Nanobody mutations against a Helicobacter dihydroneopterin aldolase/epimerase domain

The target is a dihydroneopterin aldolase/epimerase domain-containing protein from Helicobacter.

Target sequence: MPQSYEIVLENLSTQVIIGTLPSERERAQRVRIEAYICYERDGEAFLDYAQVRESIITHLQQARYYLLEEACDGVVAMLCARFPLITKLTLTLKKPDIFQDCCVGIRKSYP

Starting nanobody binder, numbered sequentially along the chain: QVQLVESGGGLVQAGGSLRLSCAASGSISNPLAMGWYRQAPGKQRELVAAILGDGYAFYADSVKGRFTISRDNAKNTVYLQMNSLKPGDTAVYYCNLVSLRGFRIEKYWGQGTQVTVSS

Folding the sequences together gives this model.
């Protein structure tokens, strides 16, 4: 009988090119990532959170998205293609450094 | 429902090339990703290449520079061009499609096509 688990990734930070402004295209900025990833385990199979973490960082750094919405969709598509055990997930991407008085971001659940 | 039909497998000498095709049919629009996995006897199925809905492609390290994935969005068809084939590439190759059209992320698999690389 398969068992459901959820990987919790909180406070993941990395430097990425993201955004539409000229300064954003030229200089990496900090992005804060939160992910809650449901998967089903059958037998000895498991979802390796270290590989998930590294895949997210690598993809964001390589893809150089313009919009956070695009980055969310792209990261989720990449994770689902790499890790077939994933059944649902929620992803939050934030740009913590663009305003002095708040941290803004995009969150989406899949489905 | 969704059906995936692979074609293009076969026997080839080391150093040769093959092109795999996978046509998706059924109620499909804008899948999250399509791709190729392979499974050699006694080994686990492993990712070979995937292409995302926006055209972003990525590859297993073992095939980078030799394999190219591409997609015809109008036909919901994905292709894998395999060059410089090695005996270690011998496996059953499975097409995969990832969709958000259900209550959970749905994965669909083809029946597989055999690729055999002789030395």
């Amino acid at each position: 009988m398969p068992q459901s688990y959820e990987i919790v990734l909180e406070n993941l930070s990395t430097q990425v090119i993201i955004g539409t402004l000229p300064s954003e295209r030229e200089r990496a900025q900090r992005v804060r990532i939160e992910a809650y990833i449901c998967y089903e385990r059958d037998g000895e199979a498991f979802l390796d959170y270290a590989q998930v973490r590294e895949s997210i960082i690598t993809h964001l750094q390589q893809a150089r998205y313009y919009l956070l919405e695009e980055a969310c969709d792209g990261v989720v598509a990449m994770l689902c293609a790499r890790f077939p055990l994933i059944t649902k997930l929620t992803l939050t991407l934030k740009k913590p450094d663009i305003f002095q008085d708040c941290c803004v971001g995009i969150r989406k659940s899949y489905p | 429902q969704v059906q995936l039909v692979e074609s293009g497998g076969g026997l080839v000498q080391a150093g040769g090339s093959l092109r795999l095709s996978c046509a998706a049919s059924g109620s499909i629009s804008n899948p999250l990703a399509m791709g190729w996995y392979r499974q050699a006897p006694g080994k686990q199925r492993e990712l070979v290449a995937a292409i995302l809905g926006d055209g972003y492609a990525f590859y297993a390290d073992s095939v980078k520079g030799r394999f190219t994935i591409s997609r015809d969005n109008a036909k919901n068809t994905v292709y894998l061009q395999m060059n410089s084939l090695k005996p270690g590439d011998t496996a059953v190759y499975y097409c995969n499609l990832v969709s958000l059209r259900g209550f959970r992320i749905e994965k669909y698999w083809g029946q597989g096509t055999q690729v055999t690389v002789s030395s």

Every structure and every change in binding here comes from computation, not experiment.

1. What happens if we change binder isoleucine 105 to glutamine? This CDR3 residue rests against target Cys80 and Thr87, and its backbone hydrogen-bonds to that of Thr87. Predicted affinity decreases sharply, and the binder can no longer be placed reliably. Glutamine could still make the backbone bond, so the likely loss is the branched, nonpolar side chain.

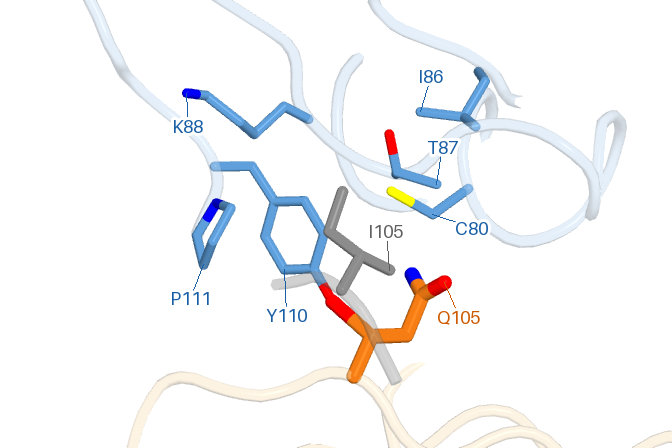
Isoleucine 105 to glutamine near target Cys80 and Thr87, with the old side chain gray, the new one orange and target residues blue. Dashes in these pictures mark polar contacts in a single prediction; the description keeps to bonds found in a majority of the models.

2. What about aspartate 54 to leucine, in CDR2, where the aspartate only grazes target Tyr65? The variant underperforms the parent in silico. Leucine lies against target Glu70, and a charged carboxylate is probably a poor partner for a hydrocarbon side chain.

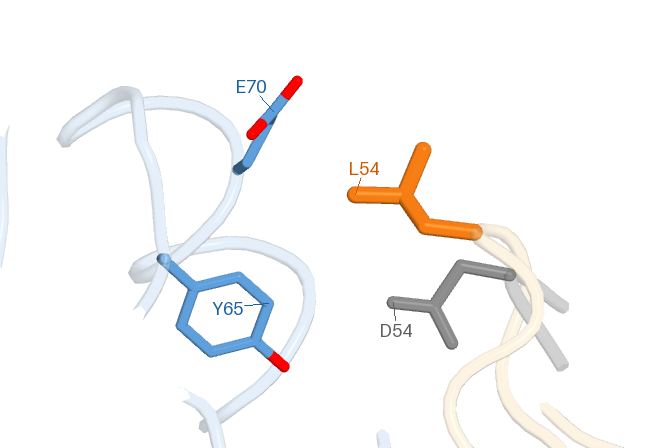
Aspartate 54 to leucine, with target Tyr65 and Glu70.

3. Binder Leu52, also in CDR2, covers Ala77 and Met78 on a target helix. How does leucine 52 to asparagine fare? It is predicted to bind far more weakly, with no dependable binding geometry. The two side chains are similar in size, which suggests that this nonpolar patch objects to the polar amide.

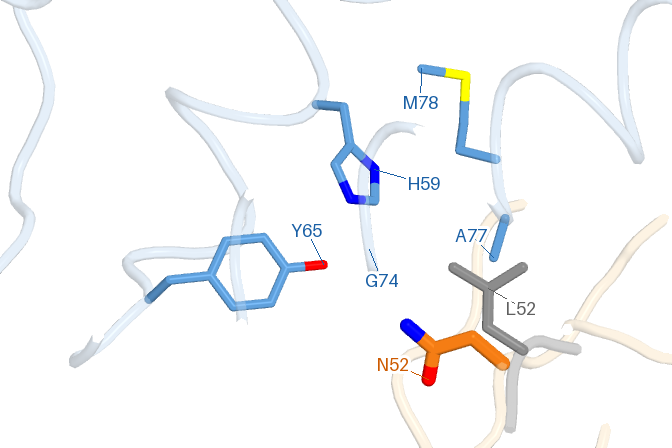
Leucine 52 to asparagine, with target Ala77 and Met78.

4. Suppose we pair phenylalanine 58 to aspartate with lysine 107 to leucine? In CDR2, Phe58 contacts target Met78, Ala81 and Arg82. In CDR3, Lys107 touches target Cys80 and Pro84 and hydrogen-bonds to the backbone of Cys80, Phe83 and Pro84. This is expected to be a much weaker binder, and its placement is uncertain. Aspartate brings charge to a largely nonpolar surface and leucine cannot make lysine's side-chain hydrogen bonds; either could be responsible.

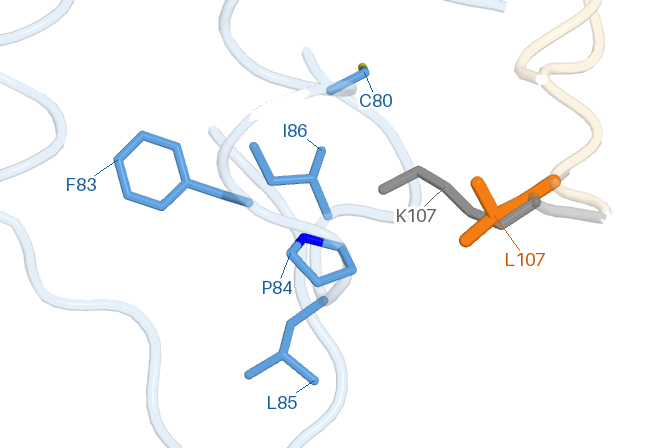
Lysine 107 to leucine, overlaid on the parent's pose, with target Cys80, Phe83 and Pro84.

5. What do leucine 52 to threonine and tyrosine 56 to threonine do together? Leu52 covers target Ala77 and Met78, while Tyr56 in CDR2 leans on target His59 and Ala63 and hydrogen-bonds to Gln62. The pair underperforms badly in silico, yielding no trustworthy complex. Shortening both side chains probably strips too much nonpolar surface from CDR2.

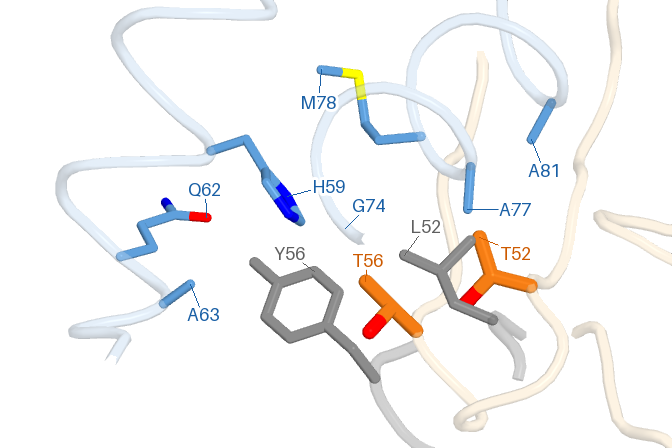
Leucine 52 and tyrosine 56 to threonine, with target His59, Gln62, Ala63, Ala77 and Met78.

6. In CDR1, Ala33 just brushes target Ala77 and Ala81. What comes of alanine 33 to phenylalanine? Predicted affinity decreases steeply, and the binder finds no convincing position. There may be no room for a ring this close to the helix.

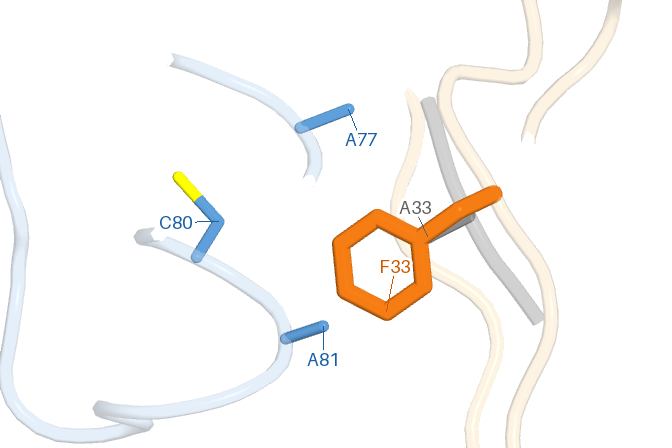
Alanine 33 to phenylalanine, with target Ala77, Cys80 and Ala81.

7. How about asparagine 30 to arginine with aspartate 54 to asparagine? Asn30 in CDR1 has no lasting contact with the target, and Asp54 only skims target Tyr65. The variant is predicted to bind more tightly and becomes the parent. Asn54 hydrogen-bonds to Tyr65, whereas Arg30 sits near the like charge of target Lys108. The new bond is the more plausible explanation, though neither mutation is tested alone.

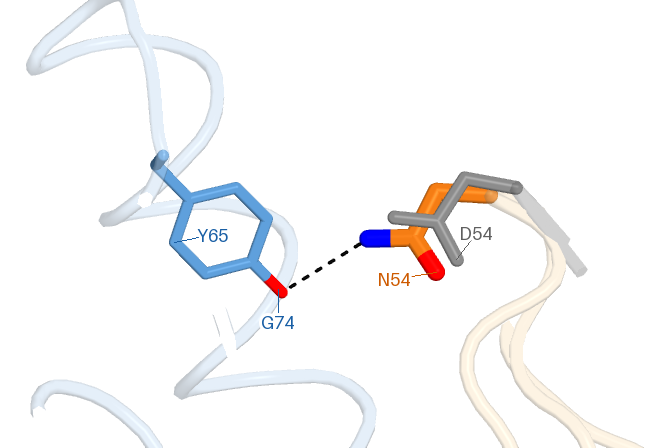
Aspartate 54 to asparagine, with target Tyr65 and Gly74.

8. How does leucine 52 to asparagine behave in this new parent, where the leucine still covers target Ala77 and Met78? Once again it is expected to be a far weaker binder, with no reliable placement. The hydrogen bond at nearby position 54 apparently cannot make up for the lost hydrophobic contact.

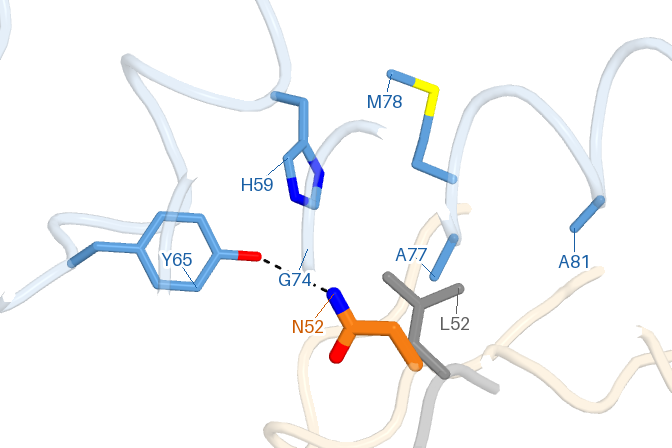
Leucine 52 to asparagine, with target Tyr65, Ala77 and Met78.

9. What if asparagine 54 to aspartate accompanies tyrosine 56 to asparagine? Asn54 bonds to target Tyr65, and Tyr56 meets target His59, Gln62 and Ala63. Predicted affinity decreases greatly, leaving the binding arrangement unresolved. The starting design holds its position with Asp54, so suspicion falls mainly on losing the ring at 56.

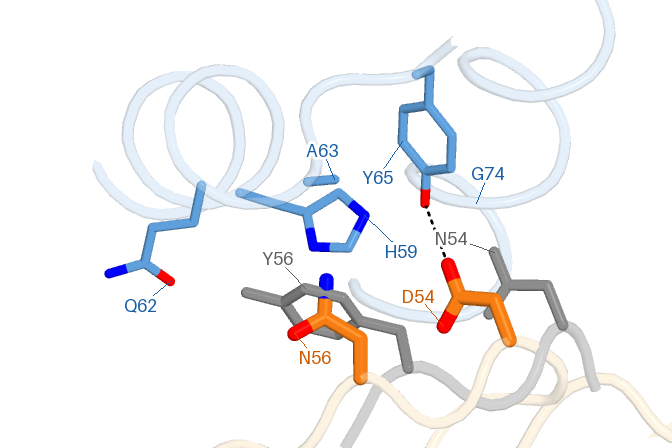
Tyrosine 56 to asparagine and asparagine 54 to aspartate, with target His59, Gln62, Ala63 and Tyr65.

10. Where do leucine 52 to phenylalanine and phenylalanine 103 to leucine take us? Leu52 lies on target Ala77 and Met78, and Phe103 in CDR3 lightly touches target Lys88 and Pro111. The variant is predicted to bind more weakly. Phe52 adds target His59 to its contacts and Leu103 settles against Pro111, but the whole binder shifts. It gains contacts, including a salt bridge from Arg30 to target Asp73, while binder Tyr37, Asn54 and Phe58 lose their hold on target Pro84, Tyr65 and Met78, respectively. The larger ring may force this move, although position 103 could contribute.

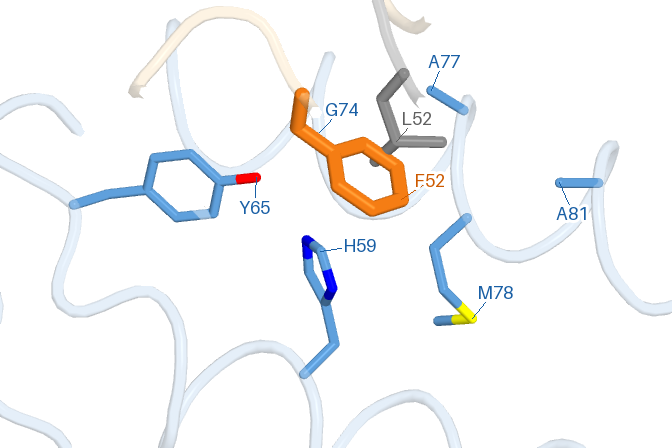
Leucine 52 to phenylalanine, with target His59, Ala77 and Met78.

11. And tyrosine 56 to asparagine with leucine 100 to isoleucine? Tyr56 engages target His59, Gln62 and Ala63, while Leu100 in CDR3 rests on target Tyr110 and Pro111. The combination underperforms by a wide margin in silico. Asn56 trades the ring's contacts for a hydrogen bond to target Tyr65, Ile100 keeps only Pro111, and binder Phe58 leaves target Ala81. The new bond seems a poor exchange for so much packing.

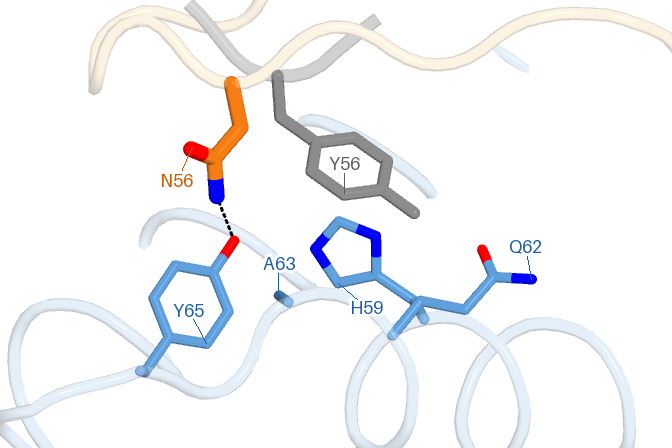
Tyrosine 56 to asparagine, with target His59, Gln62, Ala63 and Tyr65.

12. What follows from tyrosine 56 to phenylalanine plus serine 99 to leucine? Tyr56 lies against target His59 and Ala63 and hydrogen-bonds to Gln62; Ser99 in CDR3 makes no persistent target contact. Predicted affinity increases, and both mutations enter the parent. Phe56 nestles against all three residues without the hydrogen bond, suggesting that the ring matters more than the hydroxyl. Leu99 makes no persistent contact either, but it could act indirectly, so the credit cannot be assigned.

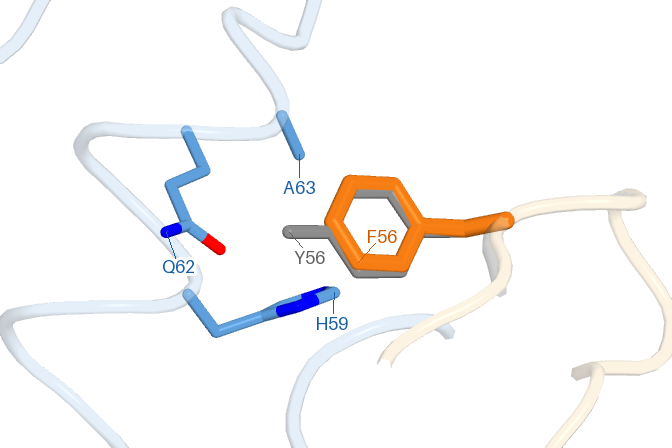
Tyrosine 56 to phenylalanine, with target His59, Gln62 and Ala63.

13. In this parent, Lys107 touches target Pro84 and hydrogen-bonds to the backbone of Pro84 and Ile86. What does lysine 107 to tyrosine do? It outperforms the parent in silico and is carried forward. Tyrosine keeps a bond to the Ile86 backbone while lying against target Cys80, Pro84 and Ile86. It probably suits this site by combining a broad nonpolar face with hydrogen bonding, which the leucine side chain in trial 4 cannot do.

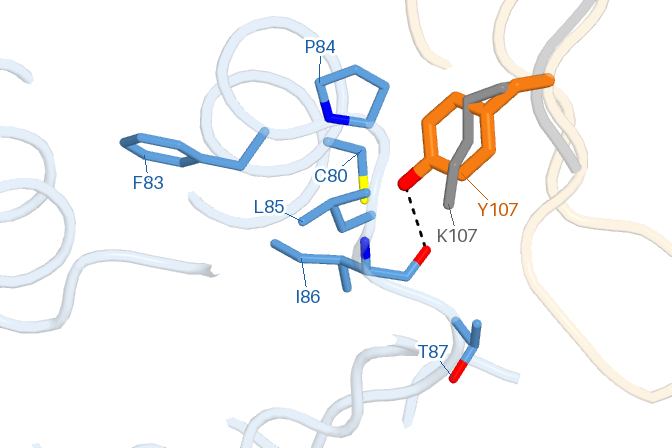
Lysine 107 to tyrosine, with target Cys80, Pro84 and Ile86.

14. What of valine 98 to aspartate with isoleucine 105 to valine, both in CDR3? Val98 now only grazes target Cys80 and Ala81, while Ile105 holds target Cys80 and Thr87. This is expected to be a much weaker binder, with no well-defined complex. Burying a charge at 98 is a likely cost, but trimming Ile105 may also loosen the fit.

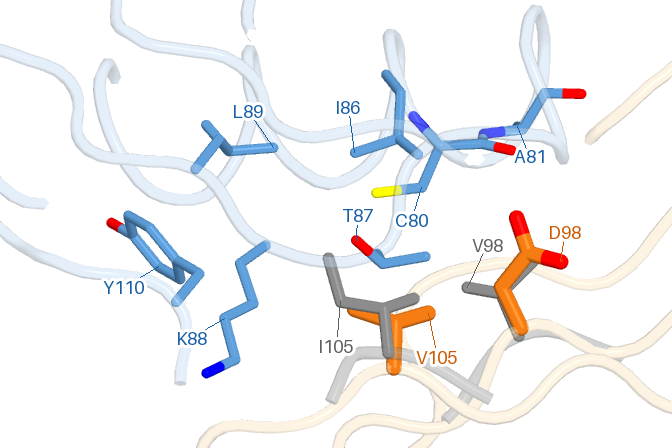
Isoleucine 105 to valine and valine 98 to aspartate, overlaid on the parent's pose, with target Cys80, Ala81 and Thr87.

15. What does leucine 100 to isoleucine do alone, given that the leucine rests on target Tyr110 and Pro111? Predicted affinity is essentially unchanged, so the parent stays. Isoleucine keeps both contacts. Although the parent differs, this points to Asn56 as the main problem in trial 11.

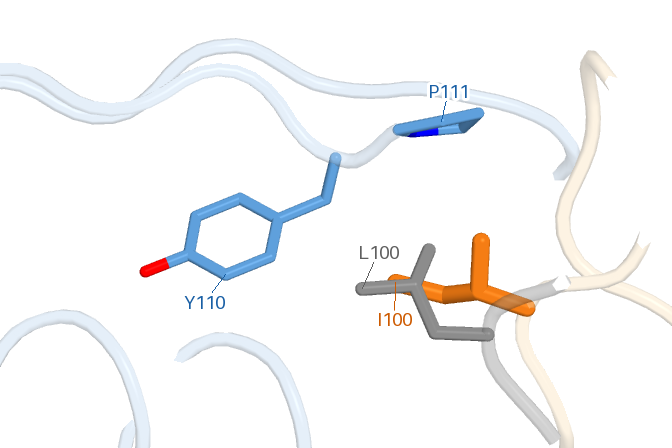
Leucine 100 to isoleucine, with target Tyr110 and Pro111.

16. Binder Phe58 now contacts target Met78 and Arg82. How does phenylalanine 58 to valine compare? It performs about equally in silico, and the parent keeps phenylalanine. Valine touches only Arg82, so the ring's contact with Met78 appears dispensable.

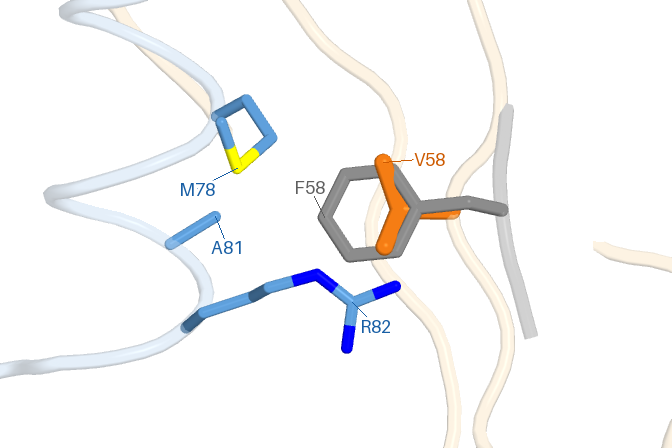
Phenylalanine 58 to valine, with target Met78, Ala81 and Arg82.

The best design comes from trial 13 and differs from the start by Arg30, Asn54, Phe56, Leu99 and Tyr107. It is predicted to bind far more tightly than the starting nanobody, through a confidently modelled interface.

Final sequence: QVQLVESGGGLVQAGGSLRLSCAASGSISRPLAMGWYRQAPGKQRELVAAILGNGFAFYADSVKGRFTISRDNAKNTVYLQMNSLKPGDTAVYYCNLVLLRGFRIEYYWGQGTQVTVSS

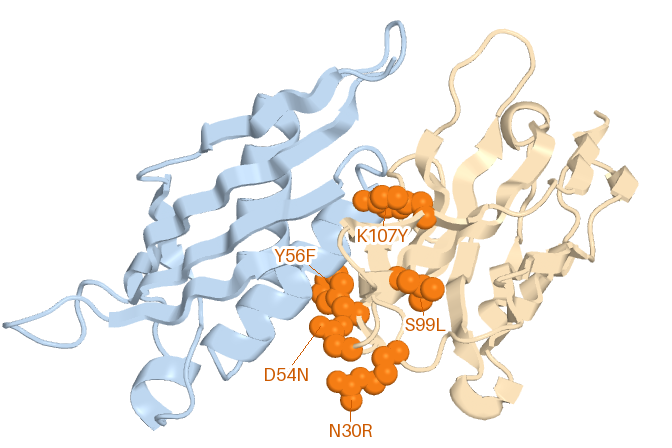
The whole final complex, with the target pale blue, the binder pale orange and side chains that differ from the start as orange spheres.

What, then, does this target want from a binder? Along its helices, the predictions favor leucine at binder position 52 over target Ala77 and Met78, and an aromatic ring at 56 against target His59, Gln62 and Ala63. Beside these, they favor asparagine at 54, bonding to target Tyr65. In CDR3 they favor isoleucine at 105 against target Cys80 and Thr87, and tyrosine at 107 against target Cys80, Pro84 and Ile86. Position 58 accepts phenylalanine or valine, and position 100 leucine or isoleucine.

The modelled interface also includes a salt bridge from binder Arg104 to target Glu40, and contacts from binder Leu32, Tyr37, Leu47 and Trp109, none of which is tested by mutation. The predictions argue against polar side chains at 52 and 105, bulk at 33 and leucine at 54. From paired mutations, and so less firmly, they also disfavor small polar residues at 56, phenylalanine at 52 and aspartate at 58 or 98.